A tyrosine at the end of a short helix was the most distinctive residue of this site, on a recombinase domain-containing protein from Enterobacterales. The starting design, an 89-residue minibinder, surrounded it with side chains from its first two helices.

Target: MYGKLRNSKTAIFDEKVKPVFEELIEYGFGYSALANALNTKGIPTRWGQHWTIDSVRQTLKRLDLKTL

Starting design: PTPAERRESRELREWSAGILSQIGEFVARKYLAGELSDADILREAERQVRIINRIYSVADGKDLSPLNKQIVYDRFLAAFEANYARLLQ

In silico complex, binder last:
Amino acid sequence: MYGKLRNSKTAIFDEKVKPVFEELIEYGFGYSALANALNTKGIPTRWGQHWTIDSVRQTLKRLDLKTL
Amino acid sequence: PTPAERRESRELREWSAGILSQIGEFVARKYLAGELSDADILREAERQVRIINRIYSVADGKDLSPLNKQIVYDRFLAAFEANYARLLQ
Repeated sequence: MYGKLRNSKTAIFDEKVKPVFEELIEYGFGYSALANALNTKGIPTRWGQHWTIDSVRQTLKRLDLKTL
Repeated sequence: PTPAERRESRELREWSAGILSQIGEFVARKYLAGELSDADILREAERQVRIINRIYSVADGKDLSPLNKQIVYDRFLAAFEANYARLLQ
């Protein structure tokens, strides 16, 4: 049950941030610009950490999104 | 507006300035290329209000005030115009 509950919390977080990434990507935002936008607004990763290029890249991959 | 409301608007302007400048340049390049009409620019301004509101909802769990929605709308148009003018040079 632990894995199922954690996957649900991750999926809820991903669904909240996915439209933010989708919309900004359409305007040419890359990994660094996406990380900066969320970090300066104070939106942490699902682990409560700041966004890095790597964590943006991994999150986009999980969401099946690509930068332009 | 109250001191808290003035602080919120200042924070919005500071946080969003780089984002709206980048989007304004992107939209200005499309407009210069003939891909967007004048009406499309106003629709883009409305879209920026929705995008910024979504980010605030994710971060704070609440929508932008009507005042702050107008700030986003107006600042996008200003960023678009500044970028358009710069690109014409």

That tyrosine, target Y27, shared the site with nonpolar V20, F29 and I43 and charged E23, E26 and K41. All structures and outcomes here were computed, not measured. Each variant was built on the template, meaning the best design up to that point.

## Variant 1: I55R, Y56R

One would expect the I55R/Y56R variant to bind far more weakly than the template. Both original helix 2 residues lay against target K41, and I55 also touched target V20. Arginines beside that lysine may have been repelled, but no reliable complex emerged to check.

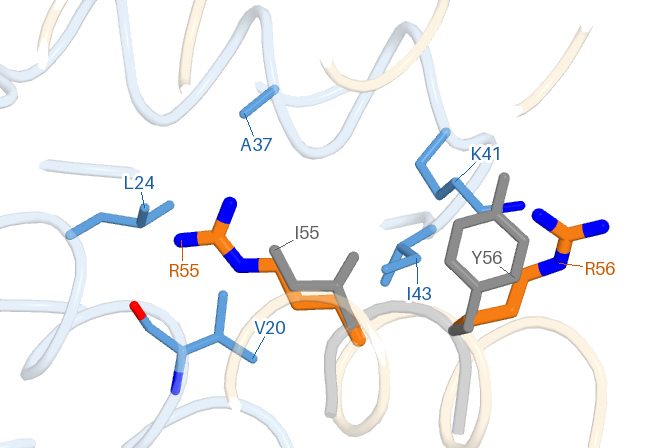
I55R and Y56R overlaid on the earlier pose near target V20 and K41, with old side chains gray, new ones orange and target residues blue. Only one of the repeated predictions is pictured each time, with dashes for its possible hydrogen bonds; the description keeps to bonds found in a majority of the models.

## Variant 2: I19R, F26Y, I51L

The I19R/F26Y/I51L mutant was predicted to bind much less avidly than the template. Binder I19 had rested on target F29 and A37, and binder F26 and I51 on target Y27. Charge in a nonpolar patch was one suspect, though the docking was too uncertain to tell.

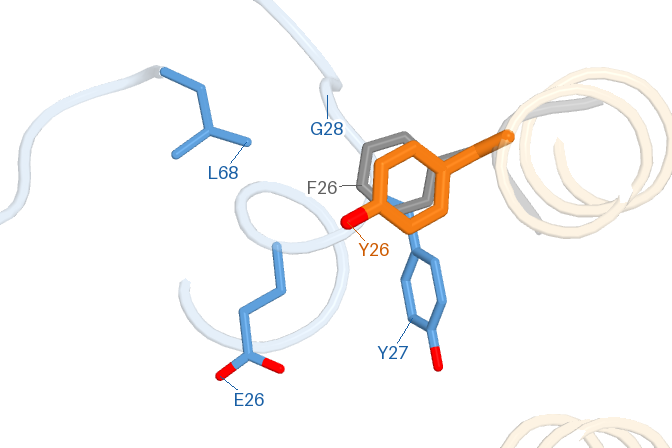
F26Y overlaid on the earlier pose near target E26 and Y27.

## Variant 3: Q22W, I23Y, R54M

In this binder, Q22W, I23Y and R54M sharply reduced predicted binding, leaving no dependable pose. The aromatics replaced smaller helix 1 residues beside target F29, while methionine could not keep binder R54's salt bridge to target E23.

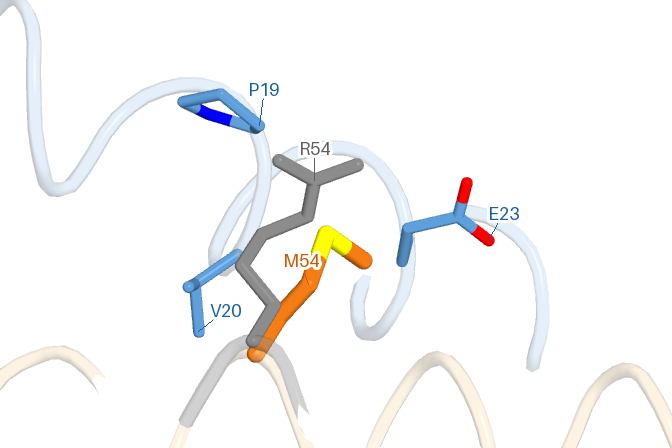
R54M with target P19, V20 and E23.

## Variant 4: I51Y, Y56D

Under I51Y and Y56D, computed affinity fell steeply. Binder I51 had sat against target E23 and Y27, where tyrosine may have been too bulky. Aspartate could in principle pair with target K41, but gave up the ring that lay against it. The placement was unresolved.

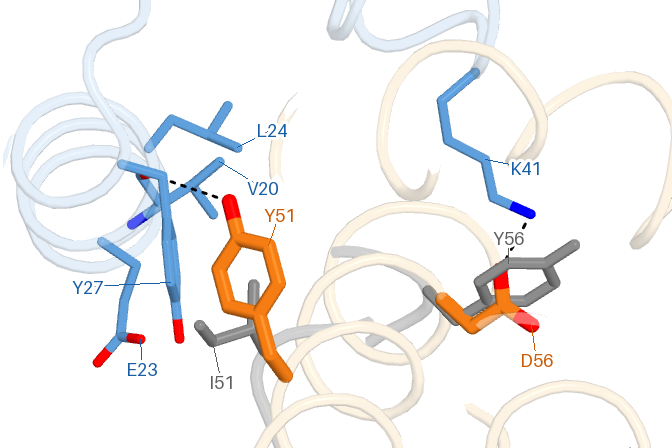
I51Y and Y56D with target E23, Y27 and K41.

## Variant 5: Q22R, Q48R

With Q22R and Q48R in place, predicted engagement was far worse than the template's. The glutamines had touched target F29 and hydrogen-bonded to target Y27, respectively. Long, charged replacements perhaps suited this aromatic corner poorly, and no trustworthy pose formed.

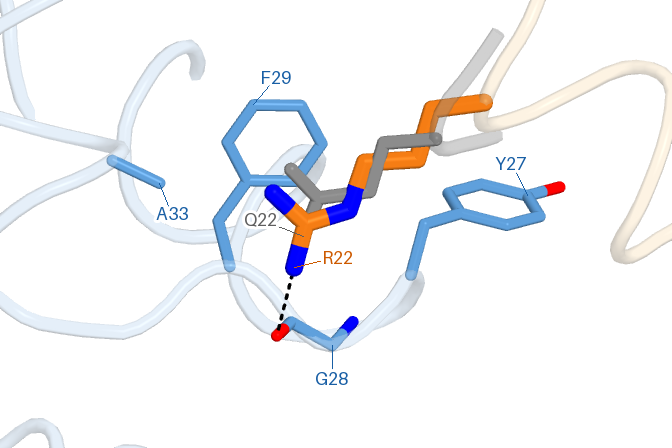
Q22R with target Y27 and F29.

## Variant 6: F26M, R54F, I55E

After F26M, R54F and I55E, the modelled interface was much less stable, with no settled docking. The edits removed a ring from target Y27, gave up the salt bridge to target E23 and put an acid where isoleucine had covered target V20.

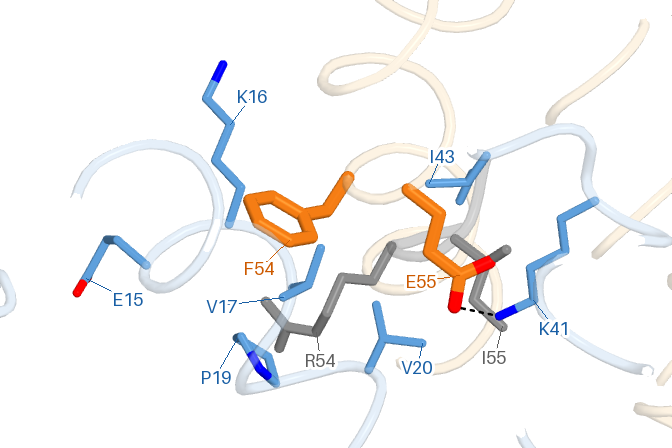
I55E and R54F with target P19, V20 and K41.

## Variant 7: E44L, I51V

One would expect the E44L/I51V variant to bind far less tightly than the template. Leucine lost E44's hydrogen bond to target Y27 and only grazed the ring, while the shorter valine reached only target E23. Binder R47 also left Y27, gaining a salt bridge to E23. Loosening around the tyrosine probably outweighed the new contacts.

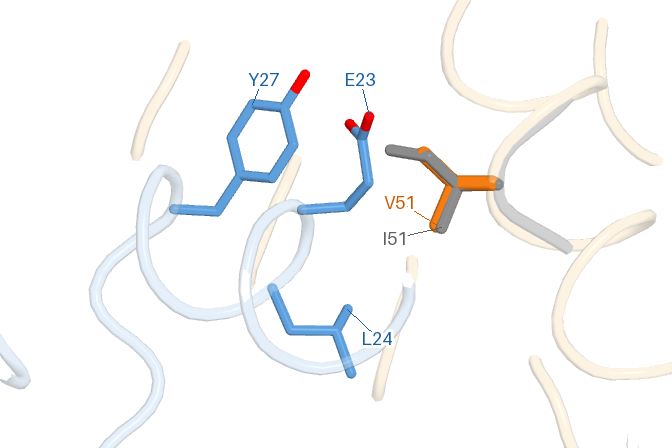
I51V with target E23, L24 and Y27.

## Variant 8: W15Y, R75M

The W15Y/R75M mutant was predicted to bind more avidly and became the template. On helix 1, tyrosine kept tryptophan's hydrogen bond to the target A37 backbone and its packing against T40 and K41, but lost the hydrogen bond to T40. Binder I19 left target A37, and position 75, on helix 3, had no lasting target contact either way. These contacts did not explain the gain.

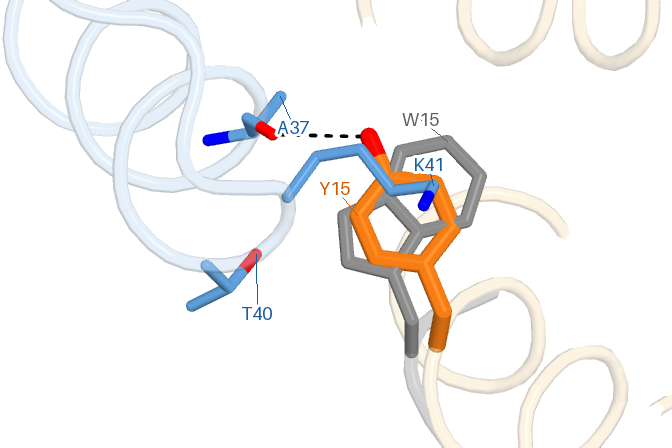
W15Y with target A37, T40 and K41.

## Variant 9: I19M, R54V, V58Y

In this binder, I19M, R54V and V58Y greatly reduced predicted binding. The original residues had met target F29, E23 and I43, respectively. Losing the arginine's salt bridge or crowding I43 with tyrosine could account for it, but no credible complex emerged.

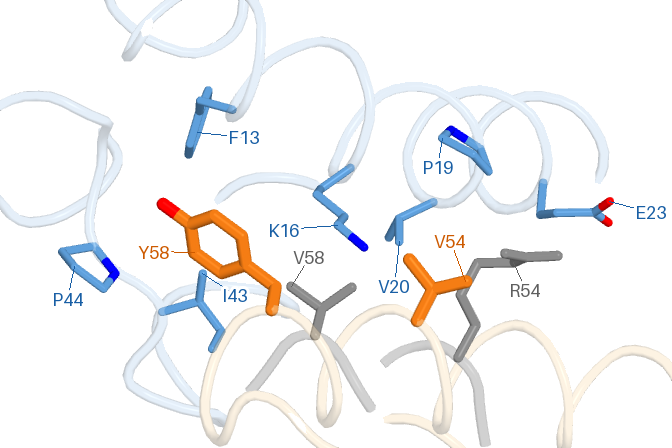
V58Y and R54V with target V20, E23 and I43.

## Variant 10: Q22N, S37T, K69R

Under Q22N, S37T and K69R, computed affinity dropped a long way, and the pose became unreliable. Only binder Q22 had steadily touched the target, at F29; S37 lay in a loop and K69 on helix 3. The contacts offered no clear reason why such conservative edits cost so much.

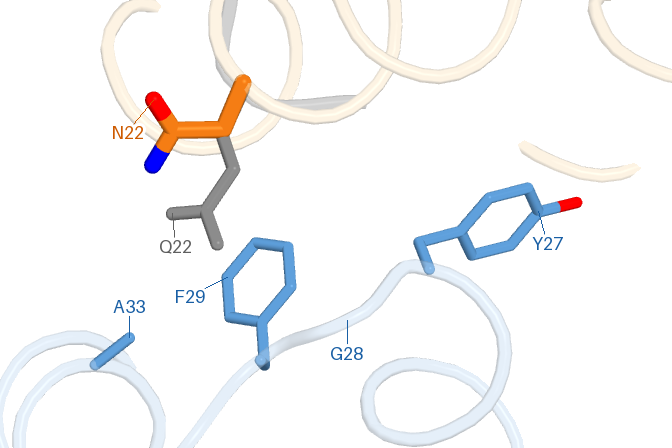
Q22N overlaid on the earlier pose near target Y27 and F29.

## Variant 11: F26L, Q48K

With F26L and Q48K in place, the target was predicted to be engaged far worse than by the template. Binder F26 had contacted target E26, Y27 and L68, and binder Q48 had hydrogen-bonded to Y27. No convincing pose remained, perhaps because both edits disturbed the tyrosine's surroundings.

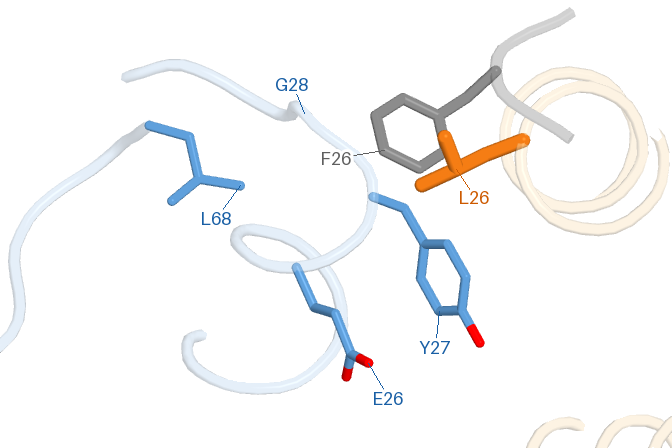
F26L with target E26, Y27 and L68.

## Variant 12: E44R, R54A, V58T

The computed interface after E44R, R54A and V58T was far less stable and could not be placed reliably. Along helix 2, the edits reversed a charge beside target Y27, truncated the arginine covering target P19, V20 and E23, and brought a hydroxyl toward nonpolar target I43.

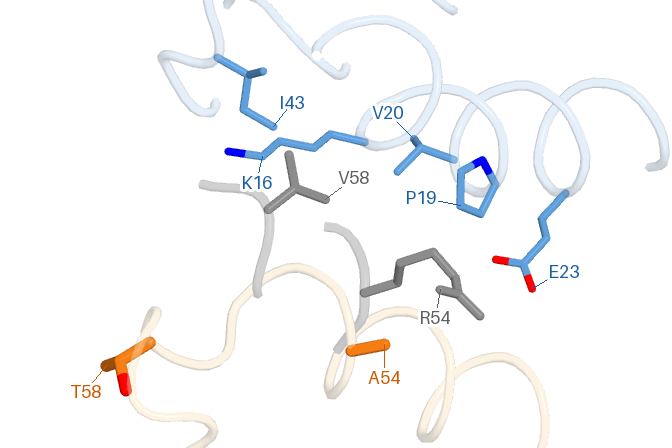
R54A and V58T overlaid on the earlier pose near target E23 and I43.

## Variant 13: Q22D, F26W, D60N

One would expect the Q22D/F26W/D60N variant to bind much more weakly than the template. It put an acid beside target F29, enlarged the ring against target Y27 and neutralized the binder's salt-bridge partner for target K41. The uncertain docking left these effects inseparable.

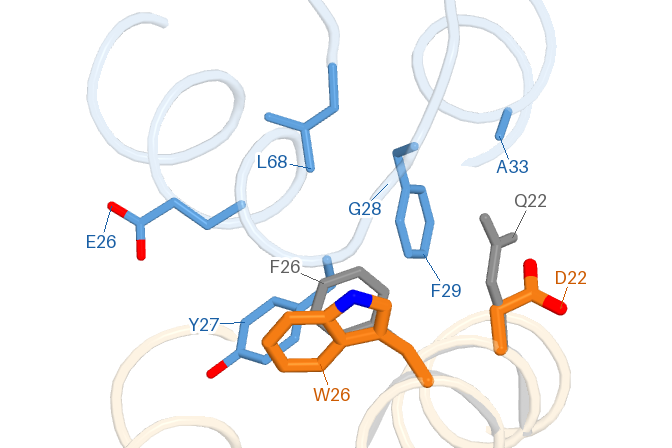
F26W and Q22D overlaid on the earlier pose near target Y27 and F29.

## Variant 14: E25D, A59G, Y84K

The E25D/A59G/Y84K mutant was predicted to bind more avidly, and all three edits joined the template. Binder A59, on helix 2, had leaned against target K41 and I43, whereas glycine only brushed I43. Positions 25 and 84 had no persistent target contact before or after. Removing the methyl may have eased the fit, but no edit could be credited alone.

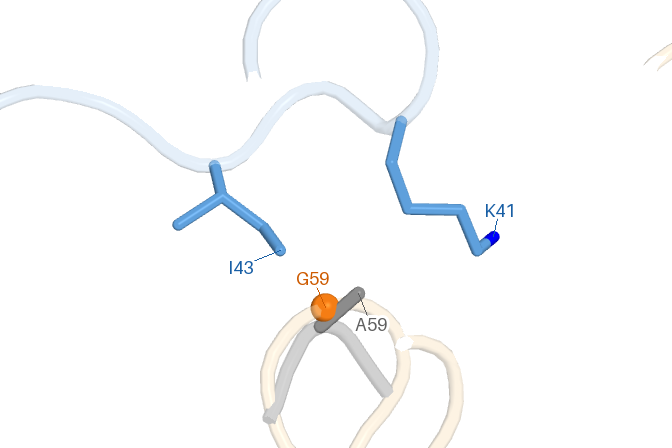
A59G with target K41 and I43.

## Variant 15: I51A, R54M

In this binder, I51A and R54M heavily reduced predicted binding, and no reliable pose was found. Both original residues had touched target E23. Alanine presumably left a gap, while methionine kept some of arginine's length without its charge.

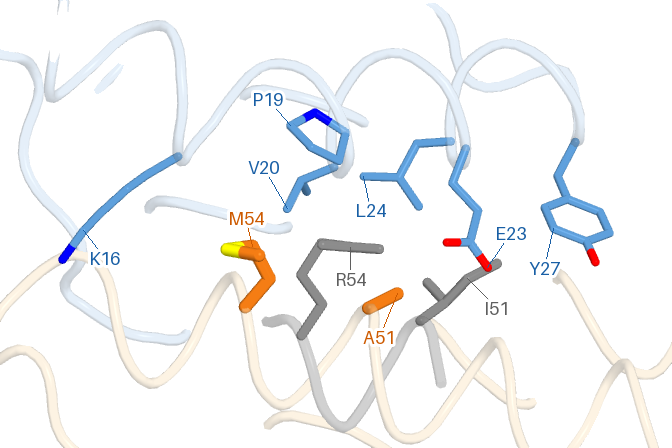
R54M and I51A with target V20, E23 and Y27.

## Variant 16: Y15W, Q22N

Under Y15W and Q22N, computed affinity hardly moved, and the template stayed. Tryptophan lay against target T40 and K41 without the hydrogen bond to A37, and asparagine still reached target F29. Binder I19 regained target A37 and I51 regained target Y27, while binder Y56 left K41. Both edits seemed tolerable here, suggesting that Q22N alone did not explain variant 10.

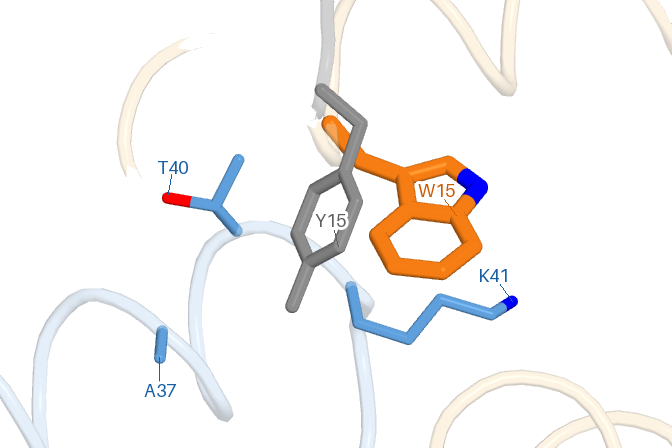
Y15W with target A37, T40 and K41.

## Variant 17: Q22W, Q48L, G59Y

With Q22W, Q48L and G59Y in place, modelled engagement was far worse than the template's. Tryptophan kept target F29 and hydrogen-bonded to the target Y27 backbone, and the new tyrosine reached target K41, G42 and I43. However, binder positions 47 and 48 both lost their hydrogen bonds to Y27, and binder R54 left target V20. Those losses may have outweighed the additions.

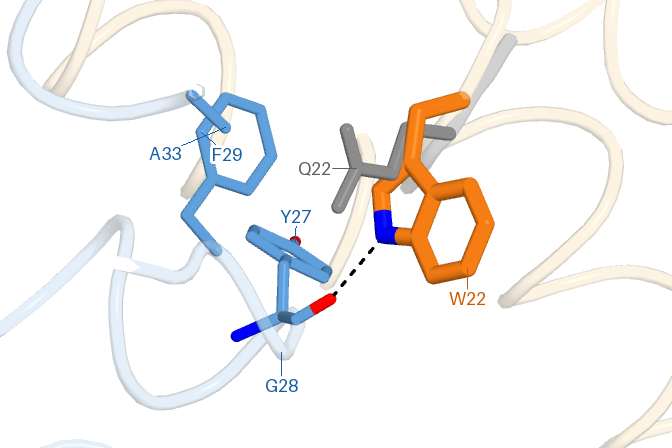
Q22W with target Y27 and F29.

## Variant 18: I19M, G59Y

After I19M and G59Y, the predicted interface was much less stable. Methionine extended from target F29 to L24 and A37, and tyrosine hydrogen-bonded to the backbone of target K16 and V17. Yet binder V58 lost target I43, and R54 again lost target V20, suggesting that bulk at position 59 displaced its helix 2 neighbors.

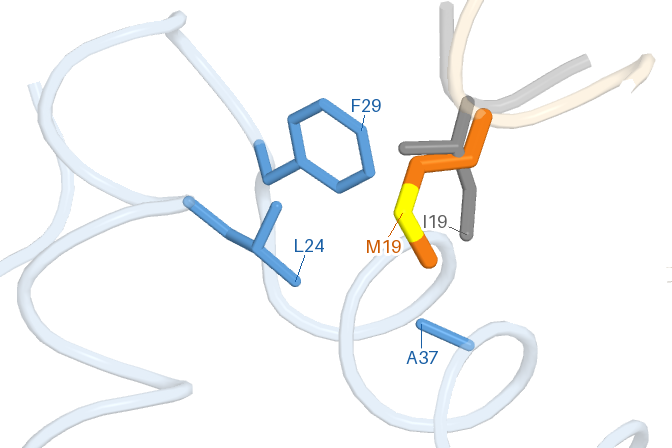
I19M with target L24, F29 and A37.

## What the target wants

The best design was variant 14, carrying W15Y, E25D, A59G, R75M and Y84K. It had a confidently modelled interface and was predicted to bind far better than the start.

Final design: PTPAERRESRELREYSAGILSQIGDFVARKYLAGELSDADILREAERQVRIINRIYSVGDGKDLSPLNKQIVYDMFLAAFEANKARLLQ

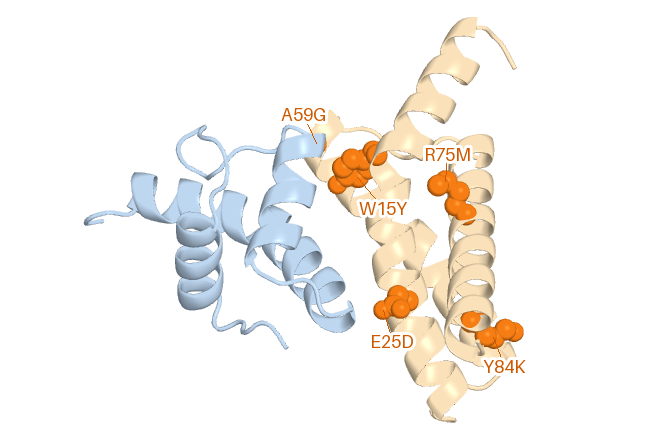
The final complex, with the target pale blue, the binder pale orange and side chains changed from the start as orange spheres.

The predictions favored enclosing target Y27 with nonpolar binder residues I23, F26 and V27, plus hydrogen bonds from E44, R47 and Q48, with R47 also pairing with target E26. Binder I19 and an amide at position 22 suited target F29, and either tyrosine or tryptophan at position 15 suited target T40 and K41.

Along helix 2, they favored I51 and R54 against target E23, compact nonpolar I55 and V58 over target V20 and I43, and Y56 and D60 beside target K41. Position 59 did best small.

Every variant replacing binder R54, I51, F26 or Q48 fared far worse in the predictions, as did those with charge at positions 55 or 56 or tyrosine at 59. Because the edits came in groups, these were patterns rather than isolated effects. The predictions argued against trading established contacts for bulkier side chains, even ones that reached more of the target.